The target was the CPCC family cysteine-rich protein from Micromonospora taraxaci.

Target sequence: MAEAGSGTYACPCCRHPTLEGRGHFQICFACGWEDDGQDDEDADTVWGGPNGSLSLTEARRAYAERPVSLADARRAFAERQARWERRRRRPAPETG

Starting minibinder: MSFEEKVVRLAAVLKRMHLELMGETLSDRDALNMARNVVRKYERGNAGGLAERIKEAYREVVQ

Predicted starting complex, target first:
Amino acid sequence: MAEAGSGTYACPCCRHPTLEGRGHFQICFACGWEDDGQDDEDADTVWGGPNGSLSLTEARRAYAERPVSLADARRAFAERQARWERRRRRPAPETG
Amino acid sequence: MSFEEKVVRLAAVLKRMHLELMGETLSDRDALNMARNVVRKYERGNAGGLAERIKEAYREVVQ
């Protein structure tokens, strides 16, 4: 396993293993929460950092209403990256 | 060091971290708001559950 040293951490909002470290400001590709290091003890407080007026409790509640499987999140992320790769190769429209 | 000084200094560290990790800085307002909450946790003795990277940022301020 290649996790030692870099680790895979659960997002505090959706709990998917999408983060490479806690408190690194990484945006979870499954739920969109930007990890500013909050967790259970802080969840009811709006910190006002990169998540603006959204508390972690509110983000968790919103996510619970429309949860996404890790597999679906990975597929959506991969699709987005493939689109960016095509555009980066040339700015013109894709040709068949 | 006063509460206010810790907040201002930590906000600067957080802006630097965000730039290094995400390619853009937090606004001054966002950085100060977040810093206030982190310093408040330290002032109240409730910082133990913070992510290690955030603790490192705080230690940079007070060292």
């Amino acid at each position: 396993m290649a996790e030692a040293g870099s680790g895979t951490y659960a997002c505090p909002c959706c709990r998917h293993p999408t983060l490479e470290g806690r408190g690194h400001f990484q945006i979870c590709f499954a739920c969109g929460w930007e990890d500013d290091g909050q967790d259970d003890e802080d969840a009811d407080t709006v910190w006002g950092g990169p998540n603006g007026s959204l508390s972690l409790t509110e983000a968790r509640r919103a996510y619970a209403e429309r949860p996404v499987s890790l597999a679906d999140a990975r597929r959506a992320f991969a699709e987005r990256q493939a689109r960016w790769e095509r555009r980066r190769r040339r700015p013109a429209p894709e040709t068949g | 060091m006063s509460f206010e000084e810790k907040v201002v200094r930590l906000a600067a560290v957080l802006k630097r971290m965000h730039l290094e990790l995400m390619g853009e800085t937090l606004s001054d307002r966002d950085a100060l708001n977040m810093a206030r909450n982190v310093v408040r946790k330290y002032e109240r003795g409730n910082a133990g559950g913070l992510a290690e990277r955030i603790k490192e940022a705080y230690r940079e301020v007070v060292q």

All structures and binding effects here were predicted from modelled interfaces, not measured.

## Step 1: L14G and K41E

The L14G and K41E substitutions sharply reduced predicted affinity relative to the starting design, which remained the current lead. The binder's Lys41, on helix 2, had formed salt bridges with the target's Glu41 and Asp42, which would probably repel a glutamate. Leu14 only grazed target Phe25, but glycine there could destabilize helix 1. The variant had no reliable binding pose.

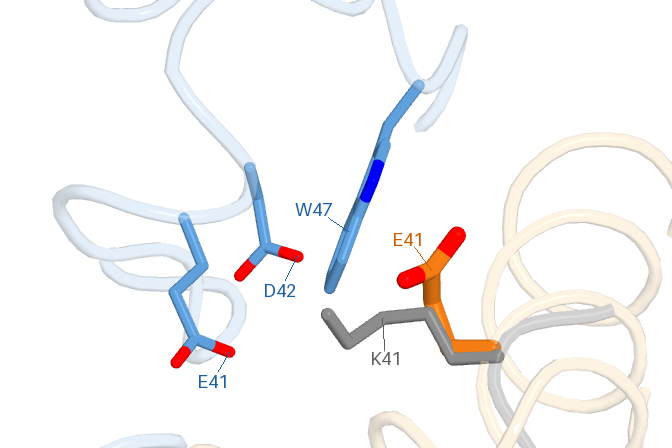
K41E overlaid on the earlier pose, with the old side chain gray, the new one orange, and target Glu41, Asp42 and Trp47 blue. Throughout, dashed lines are the polar contacts of just the one model drawn; a bond that most other predictions lack is treated as absent in the text.

## Step 2: L21H and A51E

The L21H/A51E variant was predicted to perform far worse than the current lead. The binder's Leu21, on helix 1, had rested against target His24, and its loop residue Ala51 against target Arg22. Glutamate beside arginine looks attractive, but it may not have fitted where alanine did. No dependable complex emerged to check that idea.

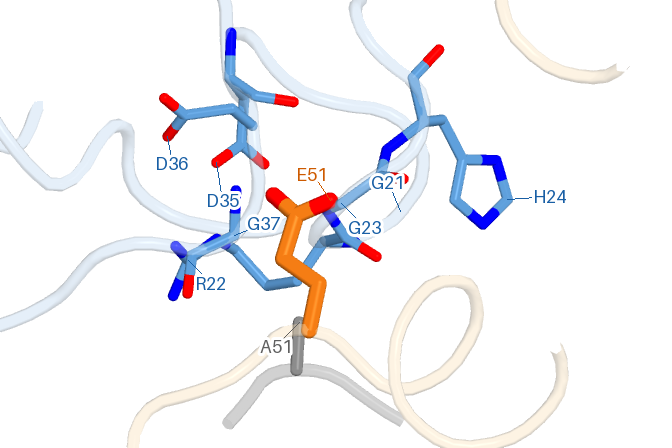
A51E overlaid on the earlier pose, near target Arg22, Asp36 and Gly37.

## Step 3: L14V and L26N

Together, L14V and L26N made for a much worse predicted binder, with no convincing pose. Leu26, in the loop after the binder's first helix, had nestled against target Phe25 and Pro50. Polar asparagine is probably a poor partner for those rings, while valine at position 14 favors a helix less than leucine does.

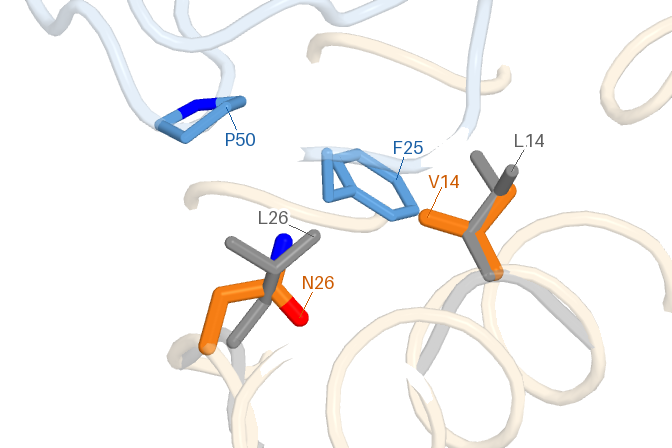
L26N and L14V overlaid on the earlier pose, with target Phe25 and Pro50.

## Step 4: M17Y and M22I

M17Y and M22I likely made the binder far looser than the current lead, according to the prediction. Both helix 1 positions still touched target Phe25, and binder Leu14 now joined them. However, position 22 lost target Ile27, and binder Met34 lost its backbone hydrogen bond to target Trp47. Accommodating the new side chains may have disturbed helix 2.

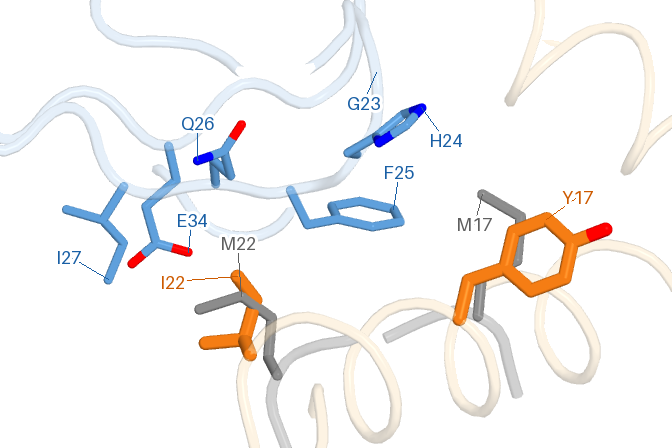
M22I and M17Y, with target His24, Phe25 and Ile27.

## Step 5: N37S and R53T

The N37S and R53T substitutions greatly reduced computed affinity and left the binder's placement uncertain. On its helix 2, Asn37 had lain against target Trp47 and hydrogen-bonded to that residue's backbone. On helix 3, Arg53 had met target Gly23 and His24. Both replacements are shorter and may not have reached those partners.

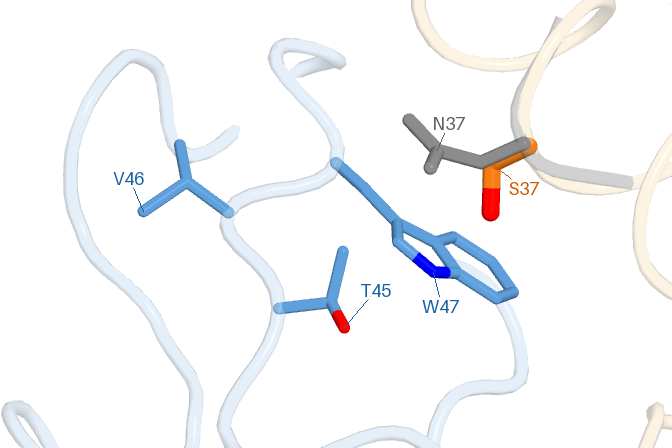
N37S overlaid on the earlier pose, beside target Thr45, Val46 and Trp47.

## Step 6: L14I and A51I

The L14I/A51I variant performed far worse than the current lead in the modelling, and no trustworthy pose emerged. Binder Leu14 had only brushed target Phe25, while Ala51 sat against target Arg22. As in step 2, a larger residue at 51 may have crowded the interface, though the mutation at 14 could also have contributed.

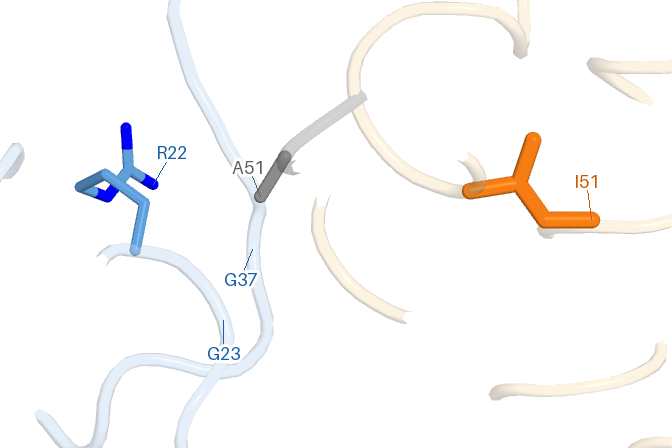
A51I overlaid on the earlier pose, near target Arg22, Gly23 and Gly37.

## Step 7: H18R and L26F

H18R with L26F made for a worse predicted binder. On helix 1, Arg18 kept histidine's contact with target Phe25 and replaced its hydrogen bond to target Glu34 with a salt bridge. Binder Phe26 retained target Phe25 and Pro50 and added Gly49, while binder Met22 shifted from target Ile27 to Gln26. These reasonable-looking contacts did not explain the decline.

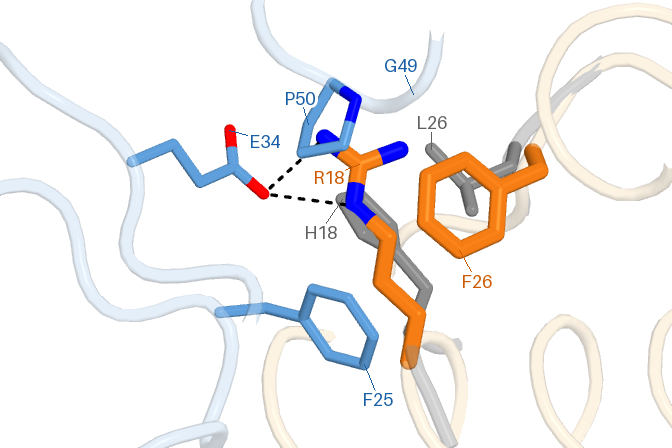
L26F and H18R, with target Phe25, Glu34, Gly49 and Pro50.

## Step 8: L26V and K41R

L26V and K41R were predicted to make the binder much looser than the current lead, with no well-defined pose. Both mutations are conservative, so shape may have mattered. Valine might fall short of target Phe25 and Pro50, and arginine's broad tip might suit target Glu41 and Asp42 less well than lysine's compact one.

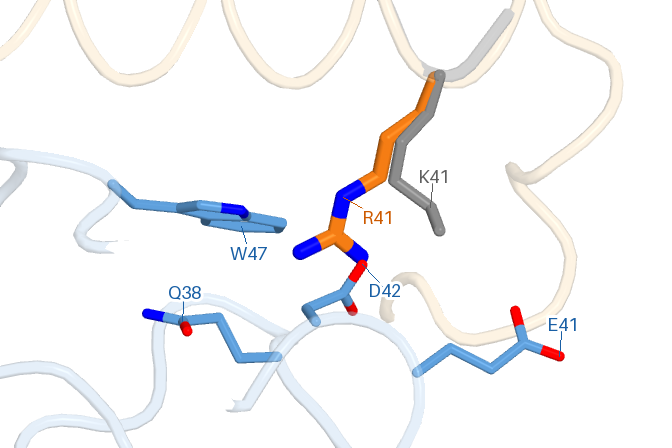
K41R overlaid on the earlier pose, near target Glu41, Asp42 and Trp47.

## Step 9: M22D and M34F

The M22D and M34F substitutions severely reduced predicted affinity, and the binder could not be placed reliably. Its Met22 had covered target Phe25 and Ile27, an unpromising surface for charged aspartate. Its Met34, on helix 2, had fitted among target Phe25, Asp36 and Trp47, where a rigid ring may not replace a flexible chain.

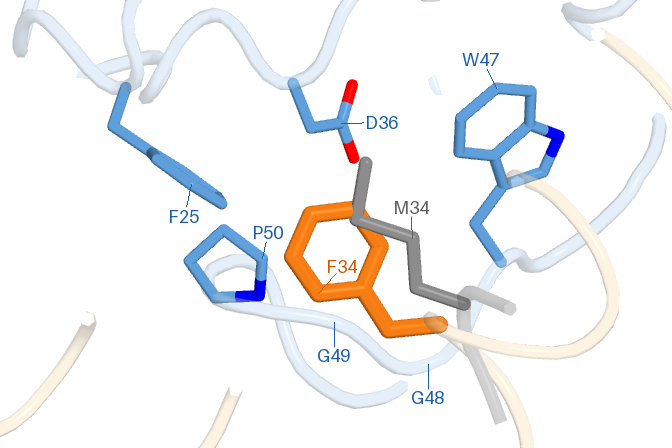
M34F, with target Phe25, Asp36 and Trp47.

## Step 10: N37V and I54R

The N37V/I54R variant fared far worse than the current lead in the predictions, yielding no credible complex. Valine cannot make the side-chain hydrogen bond that binder Asn37 offered to the backbone of target Trp47. On helix 3, Ile54 had lain against target Gly23, where a long, charged arginine may have been hard to accommodate.

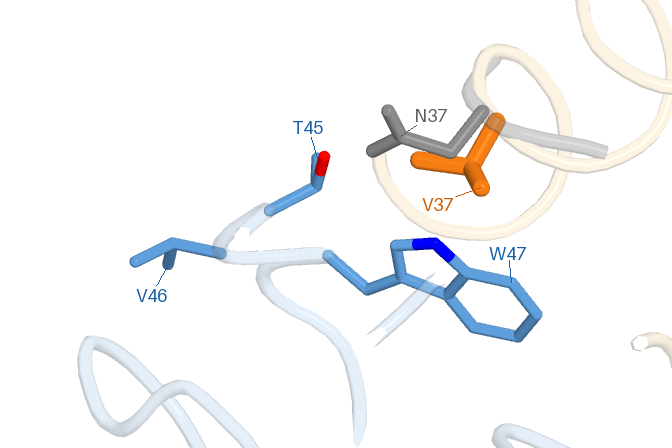
N37V overlaid on the earlier pose, beside target Thr45, Val46 and Trp47.

## Step 11: L21Q and L50M

L21Q and L50M made for a better predicted binder, and both were carried forward in the new current lead. Binder position 21 traded target His24 for Phe25 and Gln26, while Met50, in the loop before helix 3, kept leucine's contact with target Trp47.

Elsewhere, binder Ala51 gained a backbone hydrogen bond to target Gly37, Leu14 settled against target Phe25, and Met34 reached target Gly49, although Met22 lost target Phe25. Glutamine may suit the partly polar patch, and flexible methionine may have let the loop sit closer. Neither mutation was tested alone.

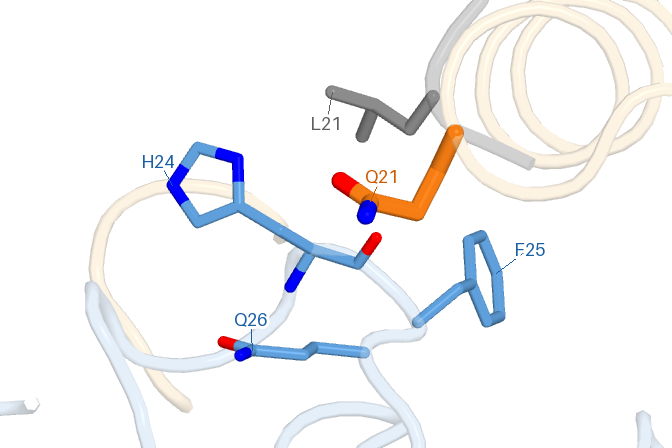
L21Q, with target His24, Phe25 and Gln26.

## Step 12: G49P and R53Y

The G49P and R53Y substitutions strongly reduced predicted affinity, and the binder adopted a different pose. Its loop residue Gly49 had only skimmed target Gly37 and Glu41, whereas Pro49 met target Glu20, His24 and Gln26, with a backbone hydrogen bond to the last. Binder position 53 left target Gly23 and His24 for Ile27 and a hydrogen bond to Glu34. The new contacts apparently did not compensate for losing the original arrangement.

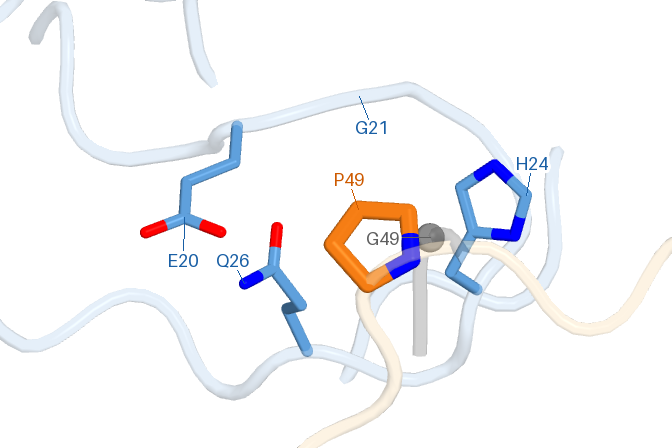
G49P with the old binder overlaid on the new pose, near target Glu20, His24 and Gln26.

## Step 13: N37Q and R53L

The N37Q/R53L variant was computed to perform far worse than the current lead, without a reliable pose. Glutamine keeps the amide of binder Asn37 but extends it, perhaps spoiling the hydrogen bond to the backbone of target Trp47. Leucine at 53 also gave up arginine's reach and charge beside target Gly23 and His24.

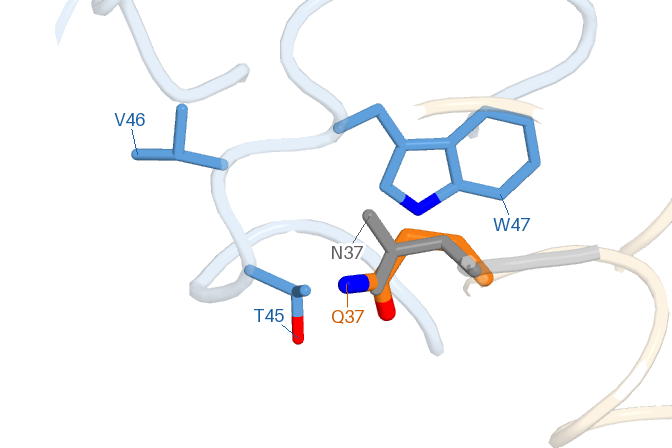
N37Q, with target Thr45, Val46 and Trp47.

## Step 14: K41E and G49A

K41E with G49A made for a much worse modelled binder, whose position on the target was unresolved. In the current lead, Lys41 formed a salt bridge with target Asp42, so charge repulsion was again plausible. Alanine at binder position 49, near target Gly37 and Glu41, may also have restricted a loop shape that glycine allowed.

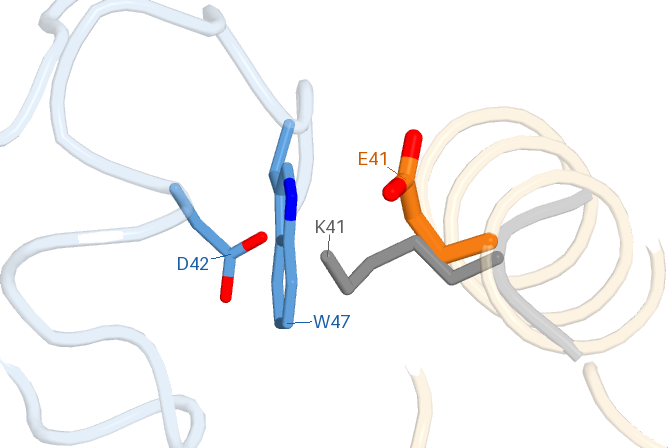
K41E overlaid on the earlier pose, beside target Asp42 and Trp47.

## Step 15: G49H and A51H

G49H and A51H were expected to leave the binder far looser than the current lead. Its Ala51 had touched target Arg22 and Gly37, sharing a backbone hydrogen bond with the latter, and its Gly49 lay nearby. Bulky rings could have prevented that close approach, although the pose was too uncertain to tell.

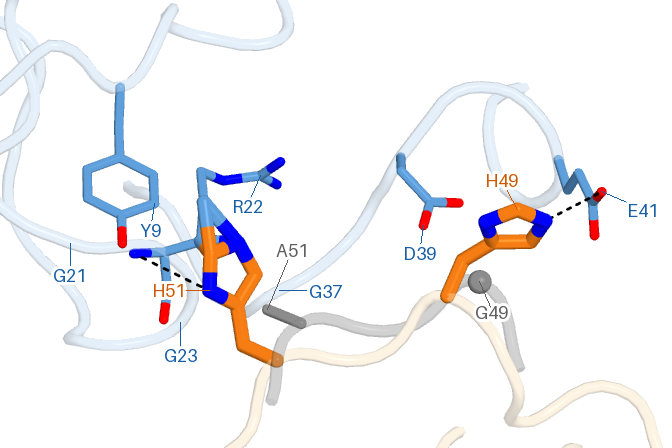
A51H and G49H, with target Arg22, Gly37 and Glu41.

## Step 16: M22I and D30R

The M22I and D30R substitutions enhanced predicted affinity, and the variant became the current lead. On the binder's helix 2, Asp30 had simply rested against target Gly49. Arg30 kept that contact and hydrogen-bonded to the backbone of target Gly49 and Pro50. Ile22 preserved methionine's contact with target Ile27, while binder Met34 lost target Gly49.

Arginine can donate hydrogen bonds to backbone carbonyls, which charged aspartate cannot, so it offers a plausible explanation. Still, the contribution of M22I, which had appeared in the poorer variant of step 4, was never isolated.

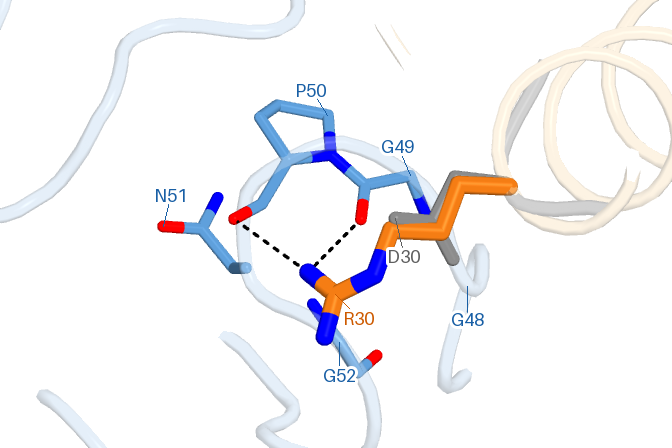
D30R, with target Gly48, Gly49, Pro50 and Asn51.

## Step 17: N33T and I54Y

The N33T and I54Y substitutions cut predicted affinity steeply, leaving no convincing complex. Binder Asn33 had lain against target Gly48, and Ile54 against target Gly23 and Asp36. Packing so near the target's backbone may leave little room for tyrosine, and branched threonine could have strained helix 2.

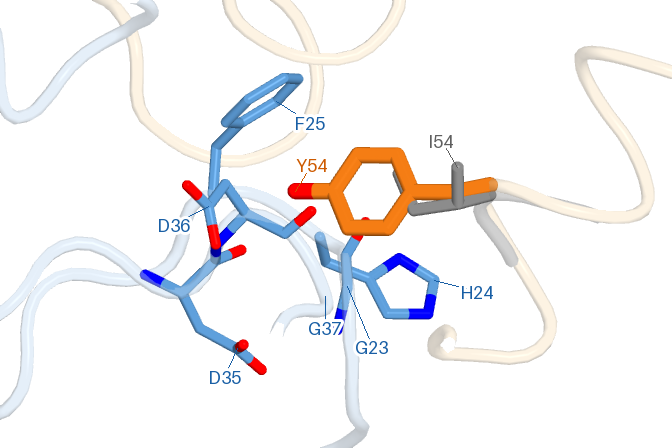
I54Y overlaid on the earlier pose, near target Gly23, His24 and Asp36.

## Step 18: R30K and K41A

The R30K/K41A variant was predicted to perform much worse than the current lead and had no dependable pose. Alanine could not maintain binder Lys41's salt bridge with target Asp42. Lysine at 30 kept the positive charge but may not have reproduced arginine's hydrogen bonds to target Gly49 and Pro50.

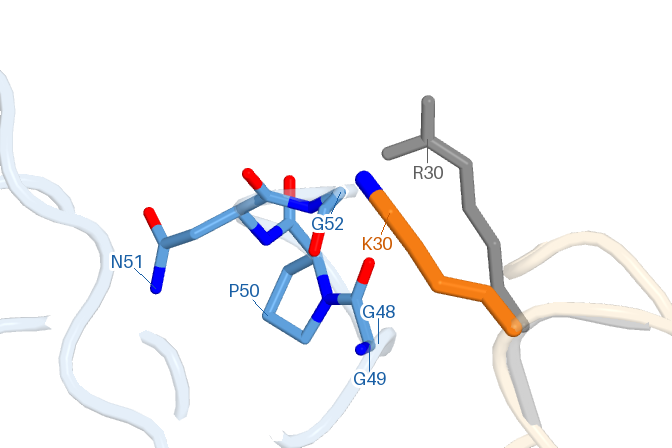
R30K overlaid on the earlier pose, beside target Gly49 and Pro50.

## Step 19: L26V and K41R

L26V and K41R, now applied to the updated lead, again made for a far worse predicted binder with no clear pose. Binder Leu26 had contacted target Pro50, and Lys41 had paired with target Asp42. Echoing step 8, this suggested that at least one of these positions is sensitive to side-chain shape.

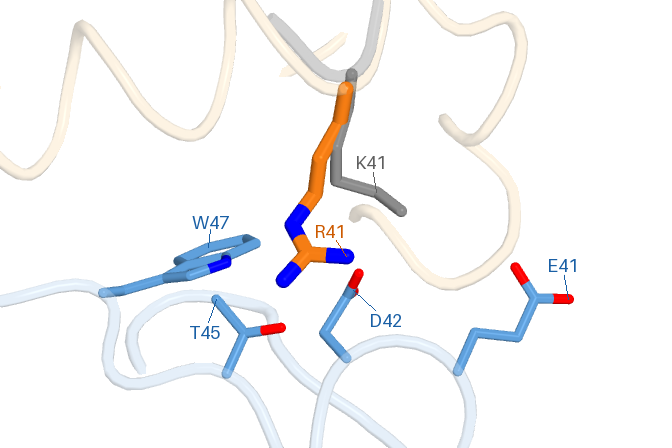
K41R overlaid on the earlier pose, near target Glu41, Asp42 and Trp47.

## What the target wants from a binder

The best design carried L21Q, M22I, D30R and L50M, and was predicted to bind far better than the starting design.

Final sequence: MSFEEKVVRLAAVLKRMHLEQIGETLSDRRALNMARNVVRKYERGNAGGMAERIKEAYREVVQ

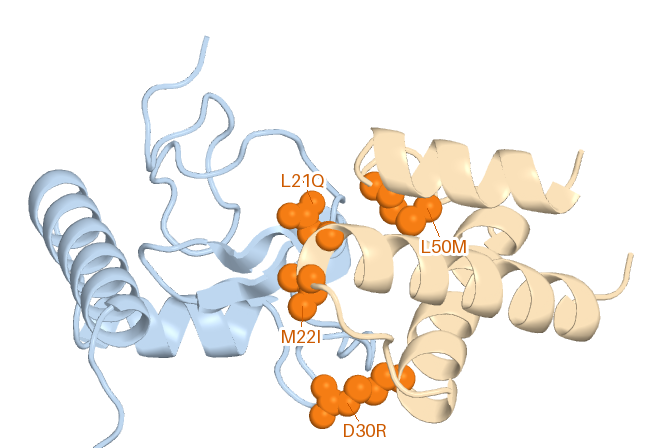
The final complex, with the target pale blue, the binder pale orange and the mutated side chains as orange spheres.

The predictions favored a largely hydrophobic grip on the target's Phe25 and Trp47. The binder's Leu14, Met17, His18 and Gln21 gathered around the phenylalanine, its Asn37, Val38 and Met50 met the tryptophan, and its flexible Met34 spanned both. Aliphatic side chains extended this surface, with Ile22 against target Ile27 and Leu26 against target Pro50.

The favored polar contacts often involved the target's backbone: binder Arg30 bonded to target Gly49 and Pro50, Asn37 and the main chain of Met34 to target Trp47, and the main chain of Ala51 to target Gly37. The target's acidic Glu34 and Asp42 were met by binder His18 and Lys41. Near target Arg22, Gly23 and His24, the preferred binder kept a small alanine at 51, alongside Arg53 and Ile54.

Because mutations came in pairs, lessons about single positions remain inferences. With that caveat, the predictions argued against enlarging binder positions 49, 51 or 54, reversing or removing the charge at 41, and replacing Leu26 or Asn37, even with close relatives. They favored keeping the close fit around the target's aromatic rings while adding hydrogen bonds to its exposed backbone.